The target is the plasmid stabilization system protein ParE, from Pseudomonadota.

Target sequence: MQLEWTQFALQDVERLSKFLFIRNPEAARKVVIMLADAPEMLLLHPQVGPPDESWYPREVRSLFVGSYEMIYELTDSHIIILRIWHTKEDR

Starting minibinder: MSLRERLIDLYADAYLRIFFDPENEGDAKKIIRKAKKANKELLKEVKDNKELRKILKEADKDLIKAIKIKDPDKRAAALFAVLISAIRKAR

Co-folded model of the target and the binder:
């Protein structure tokens, strides 16, 4: 099982961490570490996140990490981080 | 704070300050120097672990390569990958 990040998910990390860095650099550091670390649990518990059936037939789920939602796709061989949103932000 | 945790903090700081705070280019070099020093100290702690020593040397090399990338988005992605790798190895 491999864990991958899309370019969009990486850009989401940049966007979210920049917003926070301007206001609180120490909090931004903790958030960057948390977002980098949180998907590792999916290697052990790939179906822990609730599914979003609107993506059918793709298995897409959400992992909630602090104030953030990490959208991931689960395949037979990969866990793919698709997007990351702040829970209070409009999509 | 352990040397592993300190190195992870320094890689996260590198991601944030090199990418998001261009007015601190001197600080970016200082953070890189601190990260290289922490990596060297960790290598001394793990003399008997050949695999981990190789991983730490590769991480230091990858950090140096990442900071030289001129495109800010590609640089941020490379720095984030160094951070992910360090977190995995701290386990």
């Amino acid at each position: 099982m491999q864990l991958e990040w899309t370019q969009f998910a990486l850009q989401d990390v940049e966007r979210l961490s920049k917003f926070l860095f301007i206001r609180n650099p120490e909090a931004a550091r903790k958030v960057v570490i948390m977002l980098a670390d949180a998907p590792e649990m999916l290697l052990l518990h790939p179906q822990v996140g609730p599914p979003d059936e609107s993506w059918y037939p793709r298995e897409v789920r959400s992992l909630f990490v602090g104030s953030y939602e990490m959208i991931y796709e689960l395949t037979d061989s990969h866990i793919i981080i698709l997007r990351i949103w702040h829970t209070k932000e409009d999509r | 704070m352990s040397l592993r945790e300190r190195l992870i903090d320094l890689y996260a700081d590198a991601y944030l300050r090199i990418f998001f705070d261009p007015e601190n280019e001197g600080d970016a070099k200082k953070i890189i120097r601190k990260a290289k020093k922490a990596n060297k100290e960790l290598l001394k702690e793990v003399k008997d672990n050949k695999e981990l020593r190789k991983i730490l040397k590769e991480a230091d090399k990858d950090l140096i390569k990442a900071i030289k990338i001129k495109d800010p988005d590609k640089r941020a992605a490379a720095l984030f990958a160094v951070l992910i790798s360090a977190i995995r190895k701290a386990r």

Every structure and effect described here is a computational prediction of the binding interface, not a measurement.

Problem: The binder's Tyr15 packs against the target's Val13 and Val32 and hydrogen-bonds to the backbone of Glu14, while its Phe20 rests on the target's Phe21. Would it be predicted to bind better or worse after Tyr15→Phe and Phe20→Gly?

Solution: Worse, apparently. Phe15 keeps the valine contacts but has no hydroxyl for the hydrogen bond, and Gly20 only grazes Phe21. The binder's Ala76 and Leu83 also lose some packing. Either replacement could be responsible, and the starting design remains the parent.

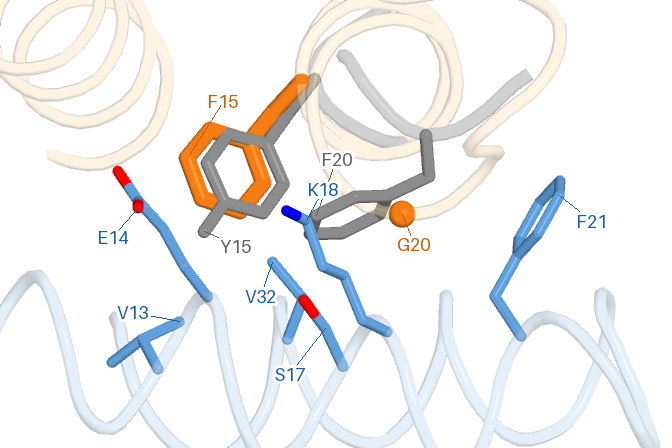
Tyr15→Phe and Phe20→Gly near the target's Val13, Glu14, Phe21 and Val32, with old side chains in gray, new ones in orange and target residues in blue. Throughout, dashed lines are the polar contacts of just the one model drawn; only those that persist from model to model count as bonds in the text.

Problem: Leu16, in the binder's first helix, nestles among the target's Ser17, Phe21, Ala28, Arg29 and Val32. Does Leu16→Gly push the predicted affinity up or down?

Solution: Down, a long way. Only a faint contact with Phe21 survives. Glycine probably leaves a hollow in this largely nonpolar patch, and its flexibility may loosen the helix too.

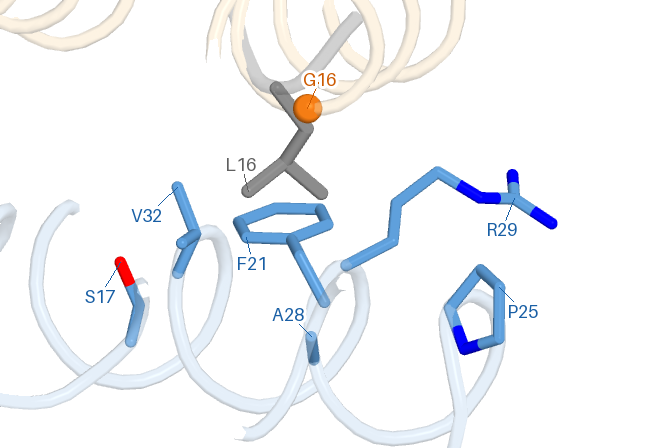
Leu16→Gly with the target's Ser17, Phe21, Ala28, Arg29 and Val32.

Problem: The binder's Asp13 forms a salt bridge with the target's Arg29. Should we expect a gain, a loss or no change from Asp13→Ile?

Solution: A loss. Isoleucine packs against Arg29, but that contact seems a poor exchange for pairing opposite charges.

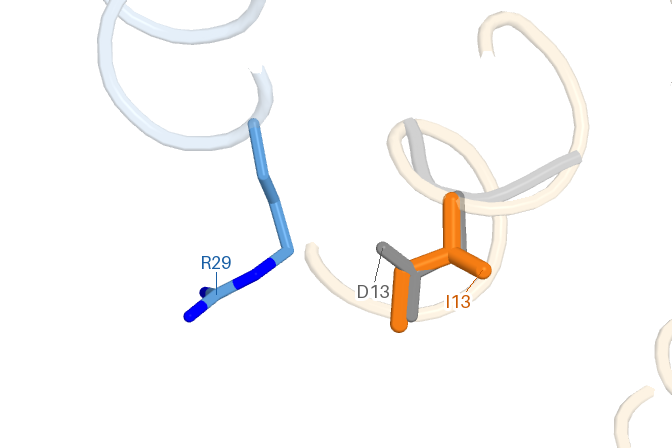
Asp13→Ile beside the target's Arg29.

Problem: The binder's Ala12 sits against the target's Ile33. Is Ala12→Met predicted to improve binding, or is it a liability?

Solution: It's a serious liability. Met12 lies on Arg29 and Val32 instead. Nearby, the binder's Asp9 stops packing on Arg29, its Asp13 loses the salt bridge, and its Tyr15 leaves the target's Val13. Despite new contacts along the fourth helix, the longer side chain appears to disturb a close fit.

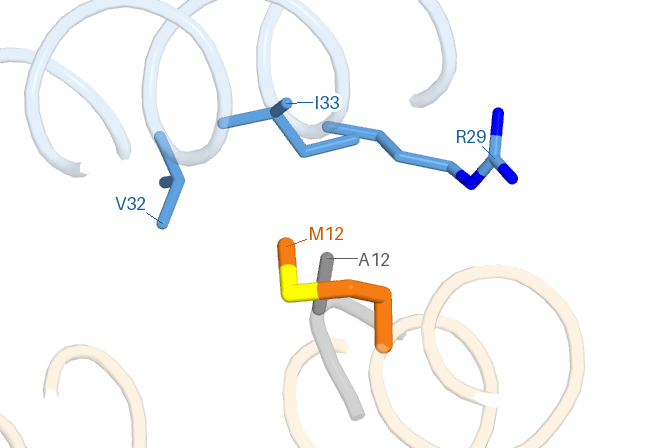
Ala12→Met with the target's Arg29, Val32 and Ile33.

Problem: In the binder's fourth helix, Phe80 contacts the target's Trp5, Leu10, Val13, Val32 and Ala36, and Arg88 packs and forms a salt bridge with the target's Glu40. Do Phe80→Glu and Arg88→Thr improve predicted binding?

Solution: No, they make it much worse, and the mutant cannot be placed on the target with confidence. Putting a charge in a hydrophobic site and removing a salt bridge are both plausible causes, which this pair cannot separate.

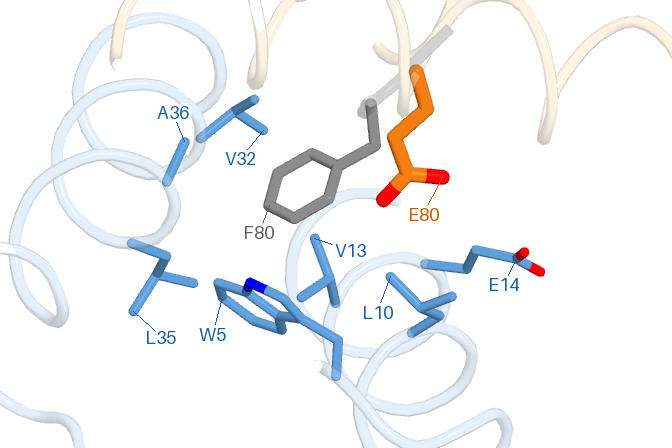
Phe80→Glu, laid onto the parent's pose, with the target's Trp5, Leu10, Val13, Val32 and Ala36.

Problem: The binder's Leu83 packs against the target's Val32 and Ala36. Would modelled binding be better or worse after Leu83→Asn?

Solution: Far worse. Asparagine makes only glancing contact with them. Its polar amide is probably a poor match for side chains that offer no hydrogen bonds.

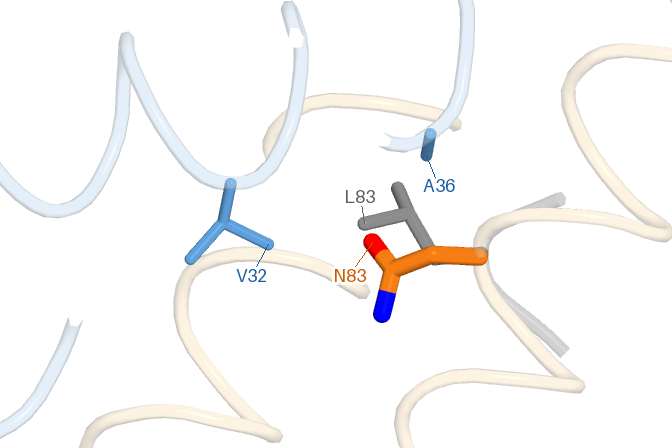
Leu83→Asn facing the target's Val32 and Ala36.

Problem: With the parent's Leu83 still resting on the target's Val32 and Ala36, does Leu83→Glu push the expected affinity up or down?

Solution: Sharply down. Glutamate merely brushes the target's Val32, Ile33 and Ala36, none of which can balance its charge. Together with the asparagine mutant, this suggests that the position needs a hydrophobic side chain.

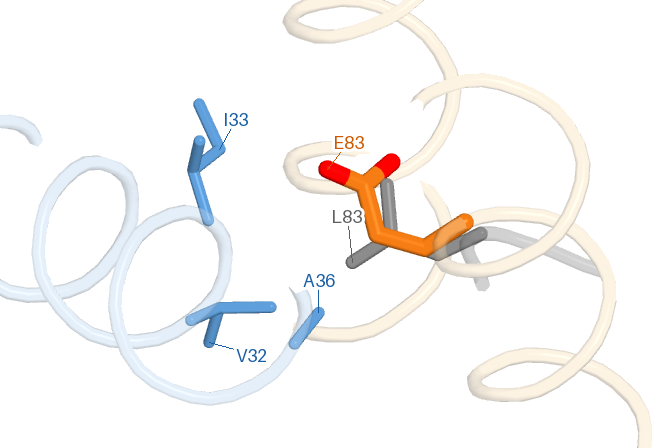
Leu83→Glu facing the target's Val32, Ile33 and Ala36.

Problem: The parent's Ala12 touches the target's Ile33. Is the prediction a gain, a loss or no change from Ala12→Gln?

Solution: A large loss. Glutamine keeps the Ile33 contact, but the binder's Asp9, Asp13 and Tyr15 give up the same interactions as with methionine. Since a polar and a nonpolar replacement fare alike, size is the likely problem.

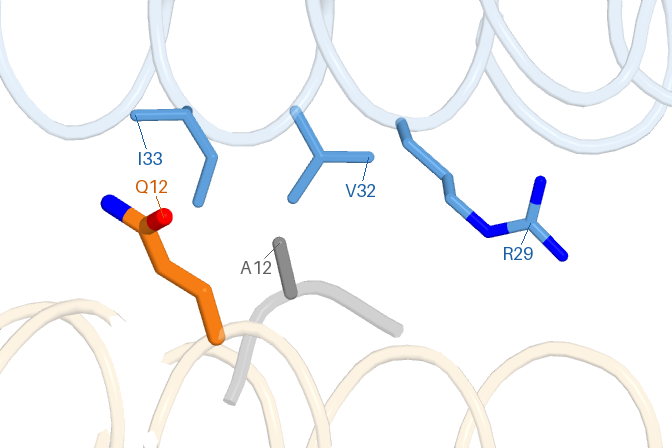
Ala12→Gln with the target's Arg29, Val32 and Ile33.

Problem: The binder's Leu16 lies among the target's Ser17, Phe21, Ala28, Arg29 and Val32, and its Phe20 also touches Phe21. Is combining Leu16→Phe with Phe20→Ser expected to improve binding, or is it a liability?

Solution: It's a liability. Phe16 packs only on Phe21 and Ala28, while Ser20 still reaches Phe21. The binder's Asp9 and Leu83 lose packing on Arg29 and Val32, respectively. A flat ring may fit less well than leucine, though the smaller residue at position 20 could also be to blame.

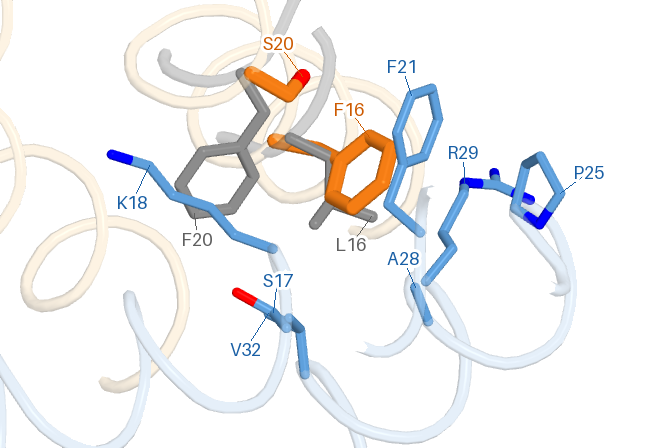
Leu16→Phe and Phe20→Ser with the target's Ser17, Phe21, Ala28, Arg29 and Val32.

Problem: The parent's Asp13 pairs with the target's Arg29. Does Asp13→Tyr improve predicted binding to the target?

Solution: No, it makes it worse. An aromatic ring can stack on arginine, but this one hardly meets it. As with isoleucine, losing the negative charge is the simplest explanation.

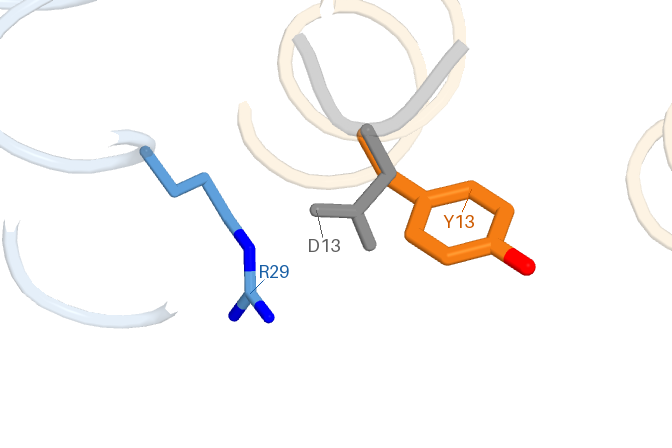
Asp13→Tyr beside the target's Arg29.

Problem: Neither Ile31, in the binder's second helix, nor Lys89, in its fourth, makes steady contact with the target. Would it be predicted to bind better or worse after Ile31→Leu and Lys89→Ala?

Solution: Better, and this mutant becomes the parent. The new residues also stay off the target, so contacts do not explain the gain. Leucine and alanine both suit helices and might steady the fold, but neither can be credited alone.

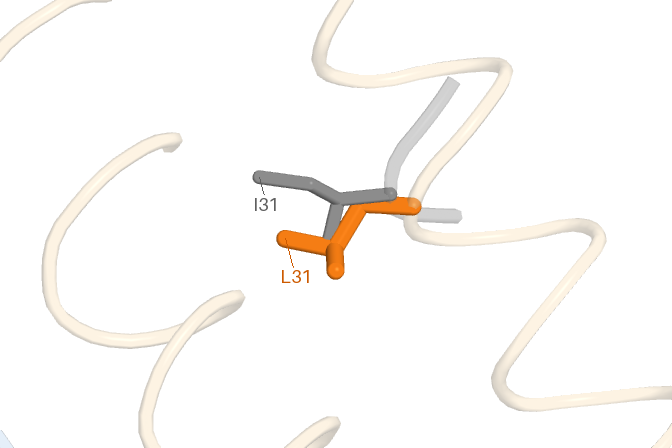
Ile31→Leu, with no target residue close enough to be drawn.

Problem: The binder's Phe80 spans the target's Trp5, Leu10, Val13, Val32 and Ala36. Does Phe80→Leu send the computed affinity up or down?

Solution: Steeply down. Leucine reaches only Leu10 and Val13, and the binder's Leu83 loses its hold on the target's Val32 and Ile33. Being hydrophobic is apparently not enough here, and the site seems to need the breadth of the ring.

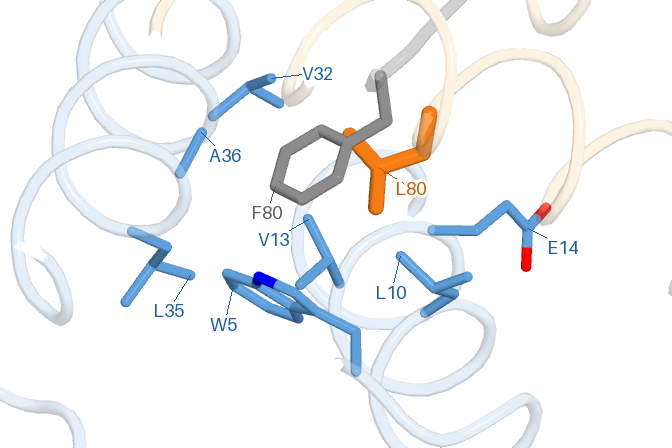
Phe80→Leu with the target's Trp5, Leu10, Val13, Val32 and Ala36.

Problem: Ala90, at the end of the binder's fourth helix, has no lasting contact with the target. Should we expect a gain, a loss or no change from Ala90→Ile?

Solution: A gain, so Ile90 joins the parent. It makes no steady contact either, and the binder's neighboring Arg91 stops packing on the target's Glu40. The contacts leave this improvement unexplained.

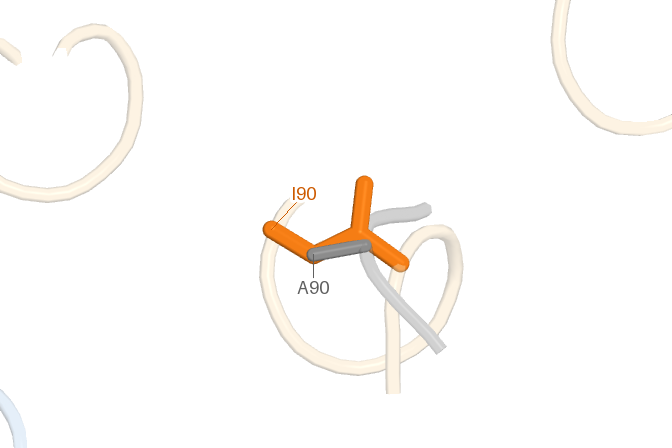
Ala90→Ile, with no target residue near enough to show.

Problem: The binder's own Ala28, in its second helix, makes no steady contact with the target. Is Ala28→Glu predicted to improve binding, or is it a liability?

Solution: It improves binding and is carried forward. Glu28 stays off the interface, yet the contacts rearrange. The binder's Asp73 gains a backbone hydrogen bond to the target's Gln11, and its Ala77 settles on the target's Gln7 and Leu10. Meanwhile, the binder's Asp9 loses its packing on Arg29, Asp13 its salt bridge, and Tyr15 its contact with Val13.

The benefit may come indirectly, through a shifted pose. Those same interactions disappear in the Ala12 mutants, so their loss alone does not decide an outcome.

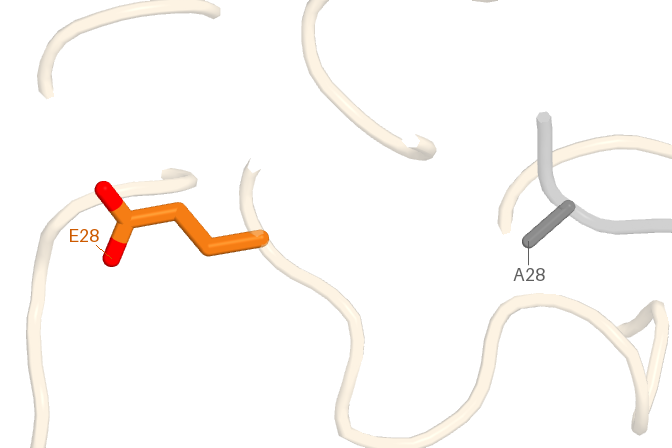
Ala28→Glu, with the old binder laid onto the new pose and no target residue close enough to be drawn.

Problem: The binder's Ala81 touches the target's Leu10. Does Ala81→Arg improve modelled binding?

Solution: No, it's roughly neutral, and the parent keeps alanine. Arginine retains the Leu10 contact and adds a hydrogen bond to the backbone of the target's Trp5. The cost of pinning down a flexible, well-hydrated side chain may cancel that benefit.

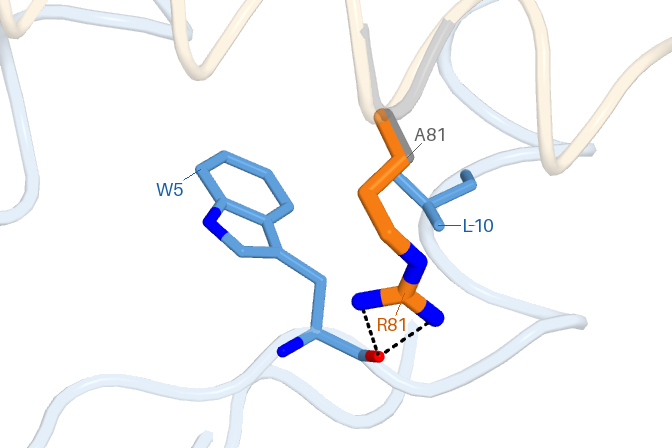
Ala81→Arg with the target's Trp5 and Leu10.

Problem: In the current parent, Ala12 packs on the target's Arg29 and Ile33, and Phe80 on the target's Val13 and Glu14. Would predicted binding be better or worse after Ala12→Asn and Phe80→Asp?

Solution: Much worse, with no reliable pose for the complex. Asparagine may crowd position 12, while aspartate removes the ring and could put a negative charge near Glu14. Both ideas fit earlier mutants, but their shares are unknown.

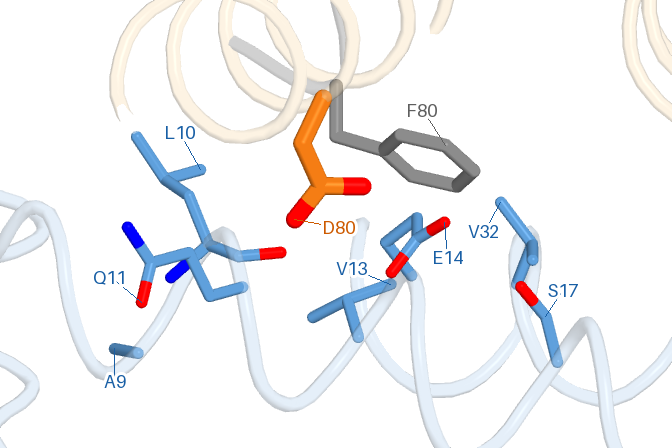
Phe80→Asp, laid onto the parent's pose, with the target's Leu10, Val13, Glu14 and Val32.

Problem: The binder's Ala76 rests against the target's Glu14. Does Ala76→Val push the predicted affinity up or down?

Solution: Neither direction, it seems, so alanine stays. Valine packs on the same glutamate, suggesting room for a little more bulk but nothing further to grip.

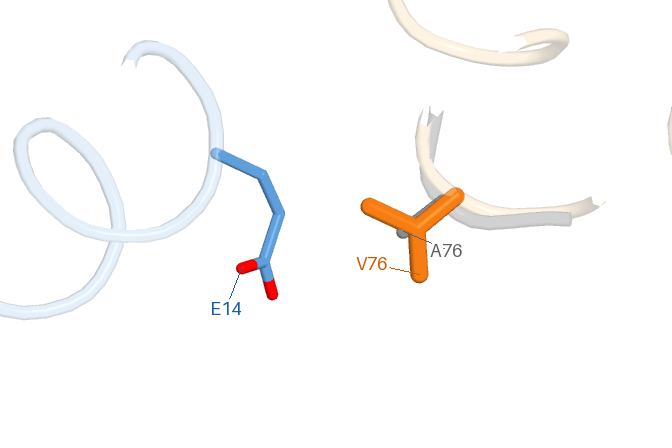
Ala76→Val beside the target's Glu14.

The best design overall carries Ala28→Glu, Ile31→Leu, Lys89→Ala and Ala90→Ile. It is predicted to bind far better than the starting design, with a confidently modelled interface.

Final sequence: MSLRERLIDLYADAYLRIFFDPENEGDEKKLIRKAKKANKELLKEVKDNKELRKILKEADKDLIKAIKIKDPDKRAAALFAVLISAIRAIR

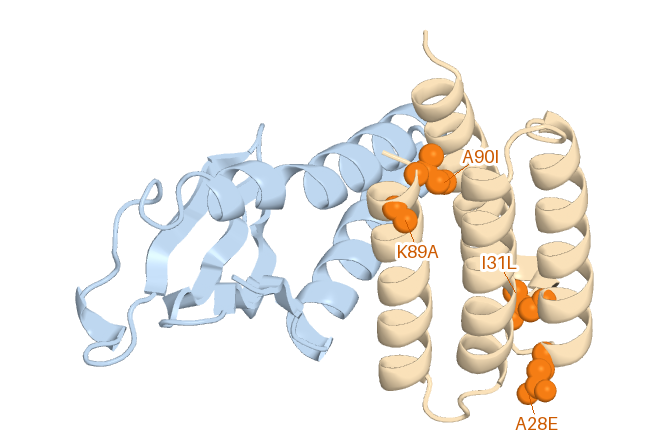
The whole final complex, with the target in pale blue, the binder in pale orange and side chains that differ from the start as orange spheres.

For this target, the predictions favor a closely fitted hydrophobic core supplied by the binder's first and fourth helices. That means a small Ala12 against the target's Arg29 and Ile33, Leu16 against Phe21, Arg29 and Val32, the broad ring of Phe80 over Val13 and Glu14, and a nonpolar Leu83 on Val32. The binder's Phe20 and Ile84 extend the packing toward the target's Phe21 and Trp5, respectively, though neither is tested alone.

Around this core, the modelled complex pairs opposite charges: the binder's Asp9 with the target's Arg29, Arg88 with Glu40, and Arg91 with Asp37. Aspartate is also preferred to isoleucine or tyrosine at binder position 13, although its salt bridge is absent from the final pose.

The predictions argue against bulk at binder position 12, glycine at 16, a smaller side chain at 80, and polar or charged residues at 83. Valine at 76 and arginine at 81 are tolerated without benefit. Every retained replacement lies outside steady contact with the target, so the predictions favor preserving the core and exploring the helices that support it.